# A nanobody against an anti-sigma factor antagonist

The nanobody covered a mostly helical surface of an anti-sigma factor antagonist from Streptosporangiales, where a nonpolar patch of leucine, valine and alanine lay beside threonines, an asparagine and two arginines. All structures and binding outcomes here were predicted in silico, not measured.

Target sequence: MDVLEMTRHRHGESIVVSLAGEVDVDNASKVRKCLDEAAESPGSRLVVDLSNLTFIDTTGLGVLVRLLASLRERDGTMSLVAPDGQVLRRLRRTNLAPLFPIFDTLSQALD

Starting nanobody: QLQLVESGGGLVQAGGSLRLSCTASGFSNYMGWFRQGPGKEREFVASILISIDLTYYADSVKGRFTISRDNAKNTLYLQMNSLKSEDTAVYYCATPRNLRNFGFRPKDFDYWGKGTRVTVSS

In silico complex, binder last:
Amino acid sequence: MDVLEMTRHRHGESIVVSLAGEVDVDNASKVRKCLDEAAESPGSRLVVDLSNLTFIDTTGLGVLVRLLASLRERDGTMSLVAPDGQVLRRLRRTNLAPLFPIFDTLSQALD
Amino acid sequence: QLQLVESGGGLVQAGGSLRLSCTASGFSNYMGWFRQGPGKEREFVASILISIDLTYYADSVKGRFTISRDNAKNTLYLQMNSLKSEDTAVYYCATPRNLRNFGFRPKDFDYWGKGTRVTVSS
Repeated sequence: MDVLEMTRHRHGESIVVSLAGEVDVDNASKVRKCLDEAAESPGSRLVVDLSNLTFIDTTGLGVLVRLLASLRERDGTMSLVAPDGQVLRRLRRTNLAPLFPIFDTLSQALD
Repeated sequence: QLQLVESGGGLVQAGGSLRLSCTASGFSNYMGWFRQGPGKEREFVASILISIDLTYYADSVKGRFTISRDNAKNTLYLQMNSLKSEDTAVYYCATPRNLRNFGFRPKDFDYWGKGTRVTVSS
């Protein structure tokens, strides 16, 4: 069984990447590749939906931060969907939450 | 007001090593090193996101320089190995006011030290 499932779709001017399951050192490179491909264009508007993610380690968090830095250099944006739960608590405990706009639901992130 | 003080600069021969220090008067989760060579603009060298130990390096220093932090002393370090003449510059420690300014450009940083000079002789 796959520990991680990733899907991608366009919604208006935004690209939505949804992650379900777990992100760790064993699959972080796949996540990086998927997100990099979703955000190739200058000015990309990326929404990463973490609502079905049950675990993310510091390697996975690093993937999100590295992509945010790359997007900002290209005038792009990156928002997260992370409702109350383990992932949001991890973002807060590591002092990474202020880096991102964080929404409870995908529809809020796409407004 | 956050204050940053660099130290450890000096004269060193090419191929040599030097360790720079930056003492901060307060907490920051993101800190970096920049440098300004003769006749050049200030350029990014290295940075660290402290809470998850995530480091970034300019391509010109990757593999030779190491950024690190001593949390107990609130001190940022830059270990510079295999120094080259093109590393000659004034080195600055910097940090943004808040993480909204996360990036690698001088304009992404708000607080700066006065710098410490590194001269690499052939």

Residues are numbered sequentially along each chain, without an antibody numbering scheme. Every mutation was made in the binder. Each variant was built on and compared with the working design, the best so far.

## Around target Arg66 and Leu99

Variant 1 changed threonine 55 to isoleucine, leucine 99 to valine and arginine 100 to glutamate. The backbones of Thr55 and Arg100 had hydrogen-bonded to target Arg66 and Arg72, respectively, and binder Leu99 had touched target Leu99. Predicted binding was weaker. No reliable bound arrangement emerged, leaving the cause unclear.

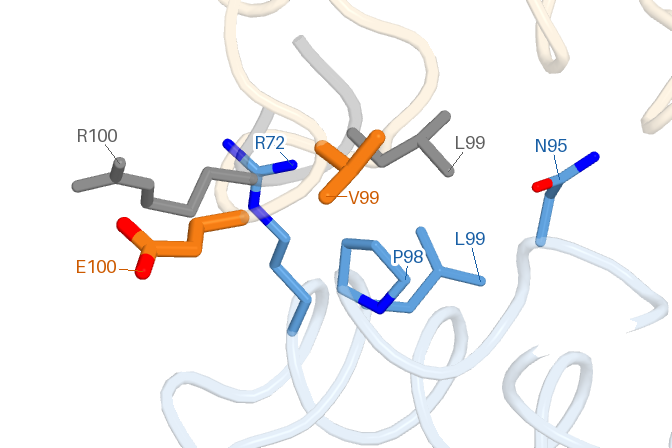
Leucine 99 to valine and arginine 100 to glutamate (old side chains gray, new orange) near target Arg72, Pro98 and Leu99 (blue). Only one of the repeated predictions is pictured each time, with dashes for its possible hydrogen bonds; a bond that most other predictions lack is treated as absent in the text.

Variant 2 mutated leucine 49 to tyrosine and phenylalanine 104 to leucine. Leu49 had rested on target Val65 and Leu96, and Phe104 on target Ala69. The variant underperformed in silico, and its placement was uncertain. Tyrosine may have been too bulky, or leucine a poor substitute for the ring.

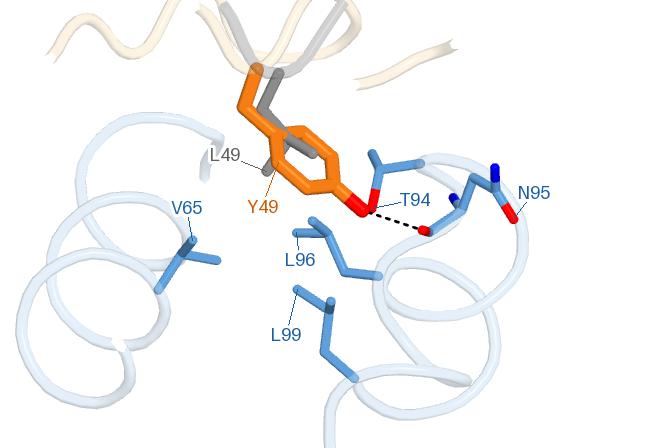
Leucine 49 to tyrosine near target Val65 and Leu96.

Variant 3 combined serine 51 to threonine, tyrosine 56 to phenylalanine and phenylalanine 102 to leucine. Ser51 had touched target Thr94 and hydrogen-bonded to its backbone, while Tyr56 had lain against target Arg66. Phe102 had contacted target Val65, Ala69 and Leu99, its backbone bonding to target Arg72.

Predicted binding was far stronger, and this became the working design. The contacts persisted, except that Leu102 fell short of target Val65, so they did not explain the gain. No single mutation could be credited.

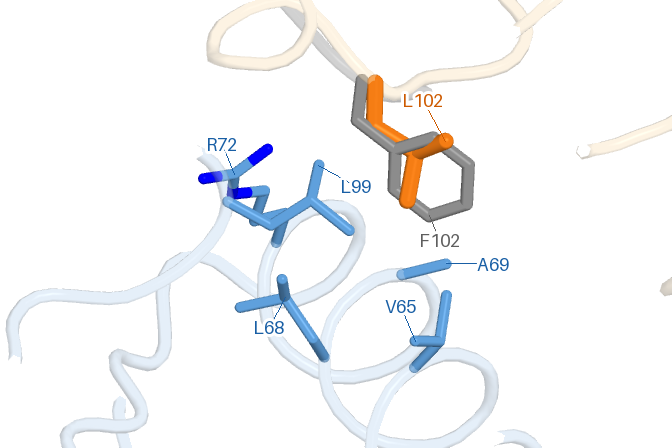
Phenylalanine 102 to leucine near target Val65, Ala69, Arg72 and Leu99.

Variant 4 changed phenylalanine 56 to arginine, leucine 99 to phenylalanine and phenylalanine 104 to lysine. Phe56 had touched target Arg66, binder Leu99 its target namesake, and Phe104 target Ala69 and Glu73. The calculation strongly disfavored it. Arg56 formed a salt bridge with target Glu73 and Phe99 still met target Leu99, but Lys104 only grazed target Glu73. Binder Ile52 shifted its contacts, Leu49 left target Val65, and Asn29 lost a hydrogen bond to target Asn95. The charge pair apparently could not offset the disturbed packing.

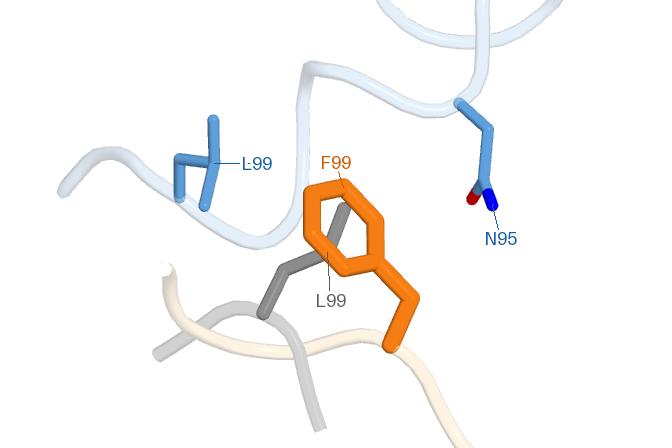
Leucine 99 to phenylalanine near target Asn95 and Leu99.

## Around target Thr94 and Asn95

Variant 5 carried isoleucine 52 to tyrosine and phenylalanine 56 to leucine. Ile52 had nestled among target Thr58, Leu61, Thr94 and Leu96, with Phe56 against target Arg66. Predicted binding was much weaker. The complex could not be modelled with confidence, perhaps because tyrosine overfilled the space around position 52.

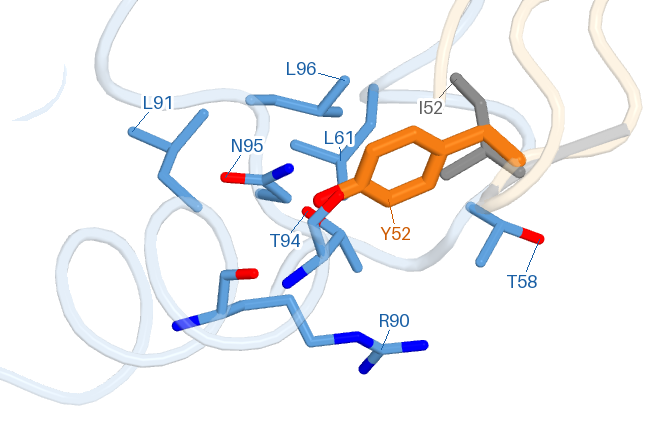
Isoleucine 52 to tyrosine, overlaid on the earlier design's pose, near target Thr58, Leu61, Thr94 and Leu96.

Variant 6 changed phenylalanine 27 to isoleucine and leucine 99 to threonine. Phe27 had brushed target Asn95, and binder Leu99 had rested on target Leu99. The pair was computed to be unfavorable. Ile27 made no lasting contact, Thr99 only skimmed target Asn95 and Leu99, and binder Asn29 lost its hydrogen bond to the target Asn95 backbone. Threonine was probably too short and polar to replace leucine.

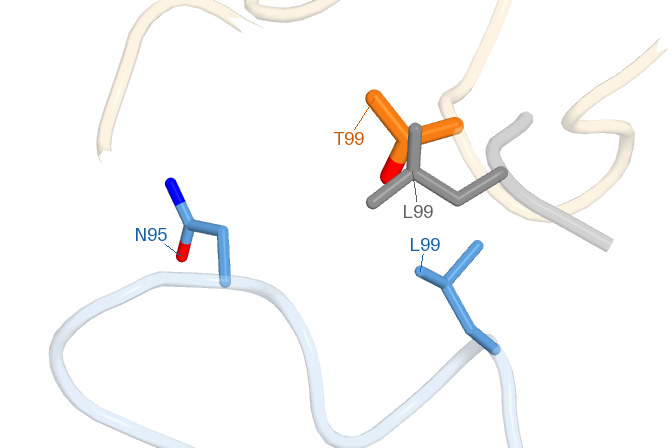
Leucine 99 to threonine near target Asn95 and Leu99.

## The target helix from Val65 to Arg72

Variant 7 mutated leucine 102 to arginine and phenylalanine 104 to arginine. Leu102 had touched target Ala69 and Leu99, with a backbone hydrogen bond to target Arg72, and Phe104 had covered target Ala69 and Glu73. It underperformed by a wide margin in silico and had no dependable pose. Added positive charge plausibly suited neither the nonpolar surface nor the nearby target arginines.

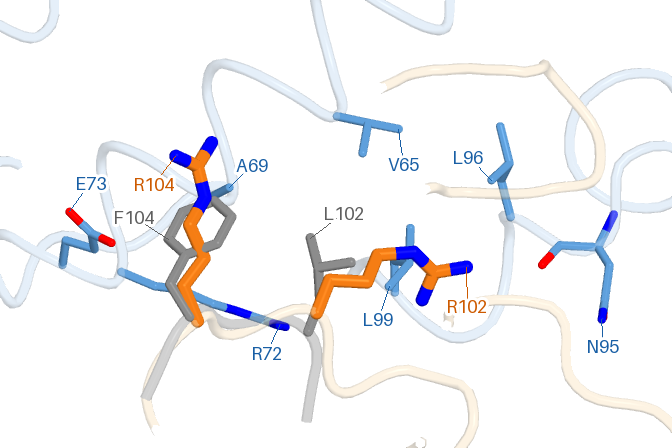
Leucine 102 and phenylalanine 104 to arginine, overlaid on the earlier design's pose, near target Ala69, Arg72 and Glu73.

Variant 8 changed asparagine 101 to valine and arginine 105 to lysine. Asn101 had scarcely reached target Arg72, and Arg105 had no consistent partner. It outperformed the working design in silico and replaced it. Val101 packed against target Arg72, while Lys105 made no stable contact. Valine may have suited the hydrocarbon stretch of the arginine side chain, although the mutations were not tested separately.

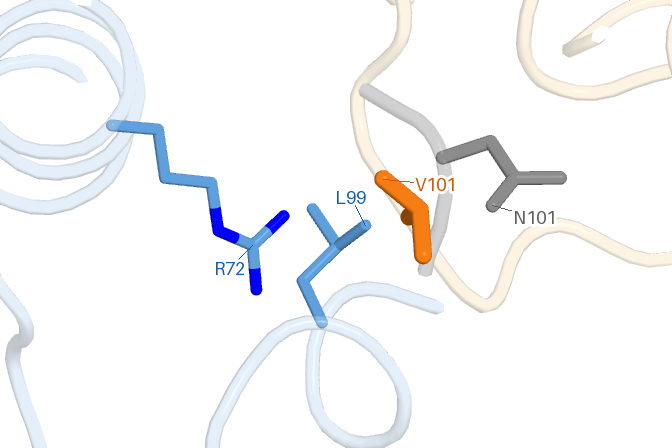
Asparagine 101 to valine near target Arg72 and Leu99.

Variant 9 paired leucine 49 to isoleucine with phenylalanine 104 to isoleucine. Leu49 had spanned target Val65 and Leu96, and Phe104 had covered target Ala69. The calculation disfavored it. Ile49 kept only target Leu96, and Ile104 lost steady contact. Both remained hydrophobic, suggesting that shape and reach also mattered.

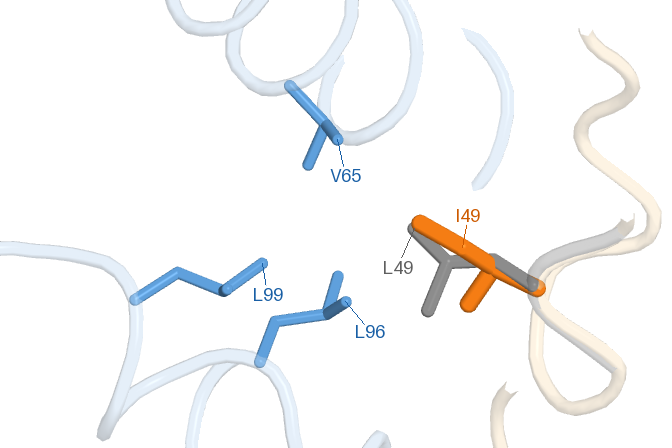
Leucine 49 to isoleucine near target Val65, Leu96 and Leu99.

Variant 10 changed valine 101 to glycine and lysine 105 to serine. Val101 had leaned on target Arg72, whereas Lys105 had no regular contact. Predicted binding weakened. Gly101 only brushed target Arg72 and Leu99, and Ser105 stayed unengaged. Binder Leu102 gained packing against target Val65 and Leu99, seemingly too little to make up for the missing valine.

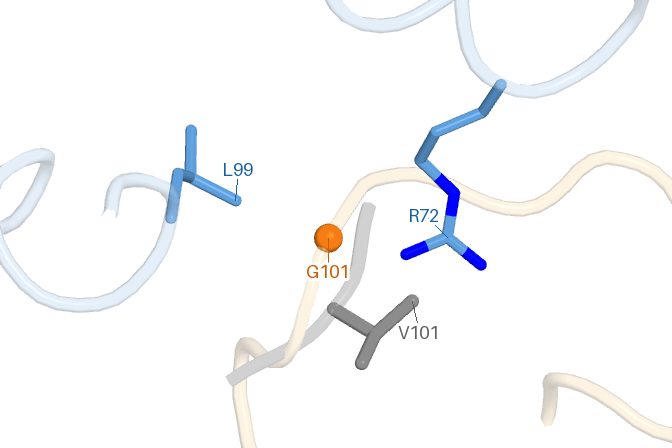
Valine 101 to glycine near target Arg72 and Leu99.

## The nonpolar patch and its polar rim

Variant 11 combined phenylalanine 27 to glutamate, leucine 49 to isoleucine and isoleucine 52 to histidine. Phe27 had grazed target Asn95, Leu49 had met target Val65 and Leu96, and Ile52 had sat among target Thr58, Leu61, Thr94 and Leu96. The set was computed to be highly unfavorable, with no trustworthy binding geometry. A polar ring in the isoleucine's niche was one possible cause.

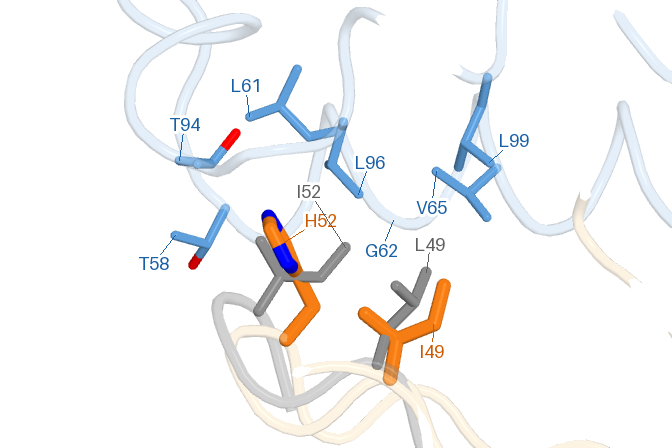
Isoleucine 52 to histidine and leucine 49 to isoleucine near target Thr58, Leu61, Val65 and Leu96.

Variant 12 mutated phenylalanine 27 to methionine and leucine 102 to aspartate. Both had made only light contacts, Phe27 with target Asn95 and Leu102 with target Val65, Ala69, Arg72 and Leu99. Predicted binding was far weaker. Asp102 formed a salt bridge with target Arg72 and binder Val101 gained target Val65 and Leu99, but Met27 had no steady partner and binder Leu54 left target Arg66. Stripping water from aspartate beside a nonpolar patch may have cost more than the bridge returned.

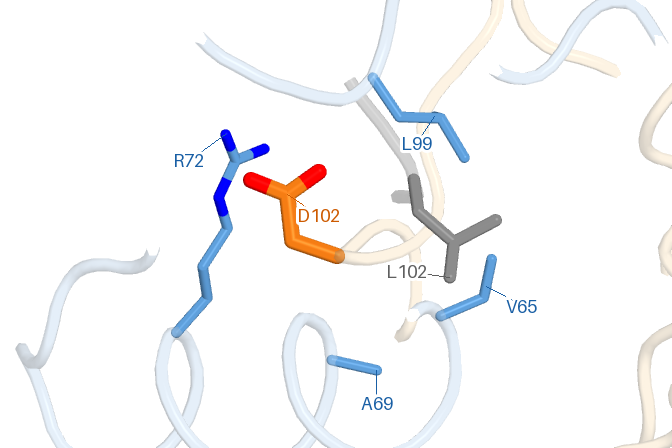
Leucine 102 to aspartate near target Val65, Ala69, Arg72 and Leu99.

Variant 13 changed phenylalanine 27 to tyrosine and phenylalanine 56 to aspartate. Phe27 had skimmed target Asn95, and Phe56 had lain on target Arg66. It was heavily disfavored by the calculation. Tyr27 hydrogen-bonded to target Asn95 and Asp56 formed a salt bridge with target Arg66. The binder Arg100 backbone also bonded to target Arg72, and Leu102 reached target Val65. These gains did not explain the result, though an aromatic face may have suited target Arg66 better than a countercharge.

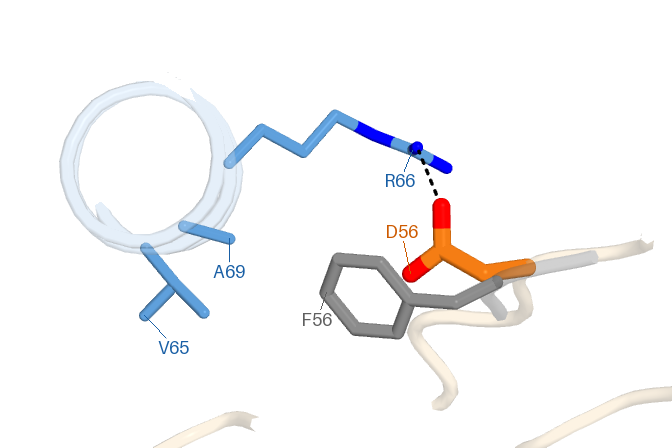
Phenylalanine 56 to aspartate near target Val65, Arg66 and Ala69.

Variant 14 carried arginine 100 to tryptophan and phenylalanine 104 to isoleucine. Arg100 had lightly touched target Pro98 and Leu99, and Phe104 had covered target Ala69. The variant greatly underperformed in silico. Trp100 settled on target Pro98 and binder Phe56 reached target Ala69, but Ile104 merely grazed target Glu73, and binder Leu99 parted from target Leu99. The lost packing probably outweighed the new.

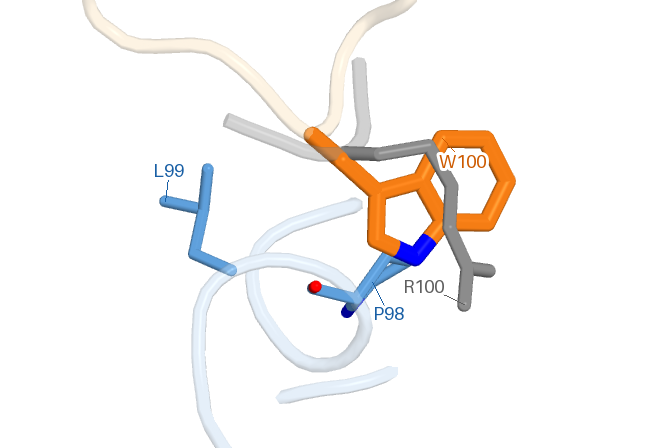
Arginine 100 to tryptophan near target Pro98 and Leu99.

Variant 15 returned threonine 51 to serine, phenylalanine 56 to tyrosine and leucine 102 to phenylalanine. Thr51 had touched and hydrogen-bonded to target Thr94, Phe56 had met target Arg66, and Leu102 had brushed target Val65, Ala69, Arg72 and Leu99. Predicted binding was much weaker, mirroring variant 3. Ser51 kept its contacts and Phe102 regained its original ones, but Tyr56 only skimmed target Val65 and Arg66, and binder Leu54 lost target Gly62. The bulkier side chains may have slightly unseated the neighboring loop.

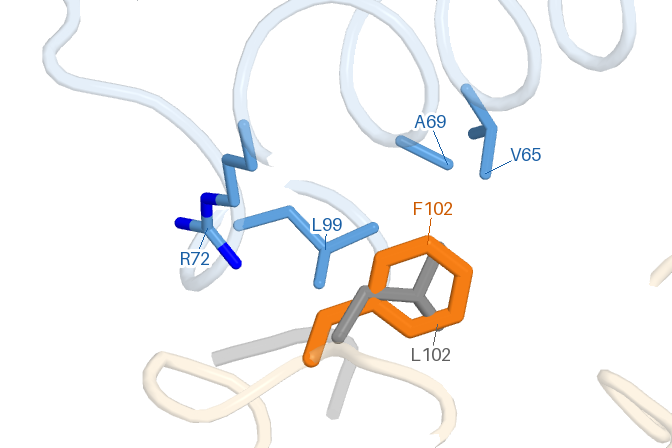
Leucine 102 to phenylalanine near target Val65, Ala69, Arg72 and Leu99.

Variant 16 changed isoleucine 52 to tryptophan and threonine 55 to glutamate. Ile52 had contacted target Thr58, Leu61, Thr94 and Leu96, and the Thr55 backbone had bonded to target Arg66. The calculation strongly disfavored the pair and gave no convincing pose. As with tyrosine and histidine, a ring at position 52 may not have fitted.

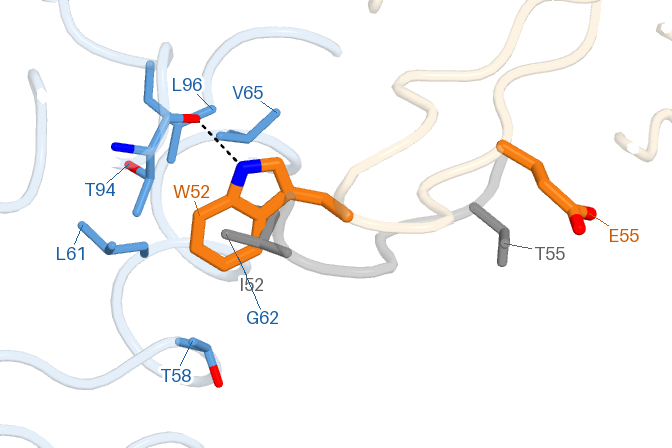
Isoleucine 52 to tryptophan and threonine 55 to glutamate, overlaid on the earlier design's pose, near target Thr58, Leu61, Val65 and Leu96.

## The whole interface

Variant 8 was the best design, with far stronger predicted binding than the start. It carried serine 51 to threonine, tyrosine 56 to phenylalanine, asparagine 101 to valine, phenylalanine 102 to leucine and arginine 105 to lysine, and its interface was modelled with confidence.

Final nanobody: QLQLVESGGGLVQAGGSLRLSCTASGFSNYMGWFRQGPGKEREFVASILITIDLTFYADSVKGRFTISRDNAKNTLYLQMNSLKSEDTAVYYCATPRNLRVLGFKPKDFDYWGKGTRVTVSS

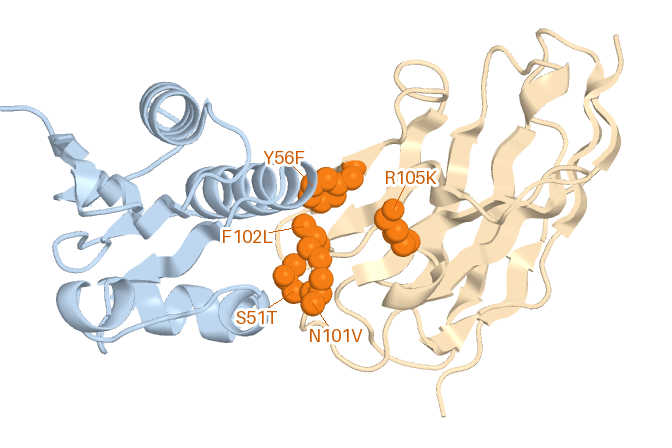
The final complex, with the target pale blue, the binder pale orange and side chains that differ from the start as orange spheres.

The predictions favored a closely fitted aliphatic core: binder Leu49 on target Val65 and Leu96, Ile52 among target Thr58, Leu61, Thr94 and Leu96, Leu54 across target Gly62, Val65 and Arg66, and binder Leu99 on target Leu99. Around it they favored binder Phe56 on target Arg66, Phe104 on target Ala69, Val101 against target Arg72, and leucine at binder position 102. Hydrogen bonds ran from binder Asn29 and Thr51 to the target Thr94 backbone, and from the binder Thr55 backbone to target Arg66.

The calculation disfavored variants with rings at binder positions 49 or 52, shorter side chains at 99, 101 or 104, or charges at 56, 102 or 104. Because mutations always came in groups, these preferences remained inferences. Even beside the target's arginines, the predictions favored well-shaped nonpolar side chains over new salt bridges.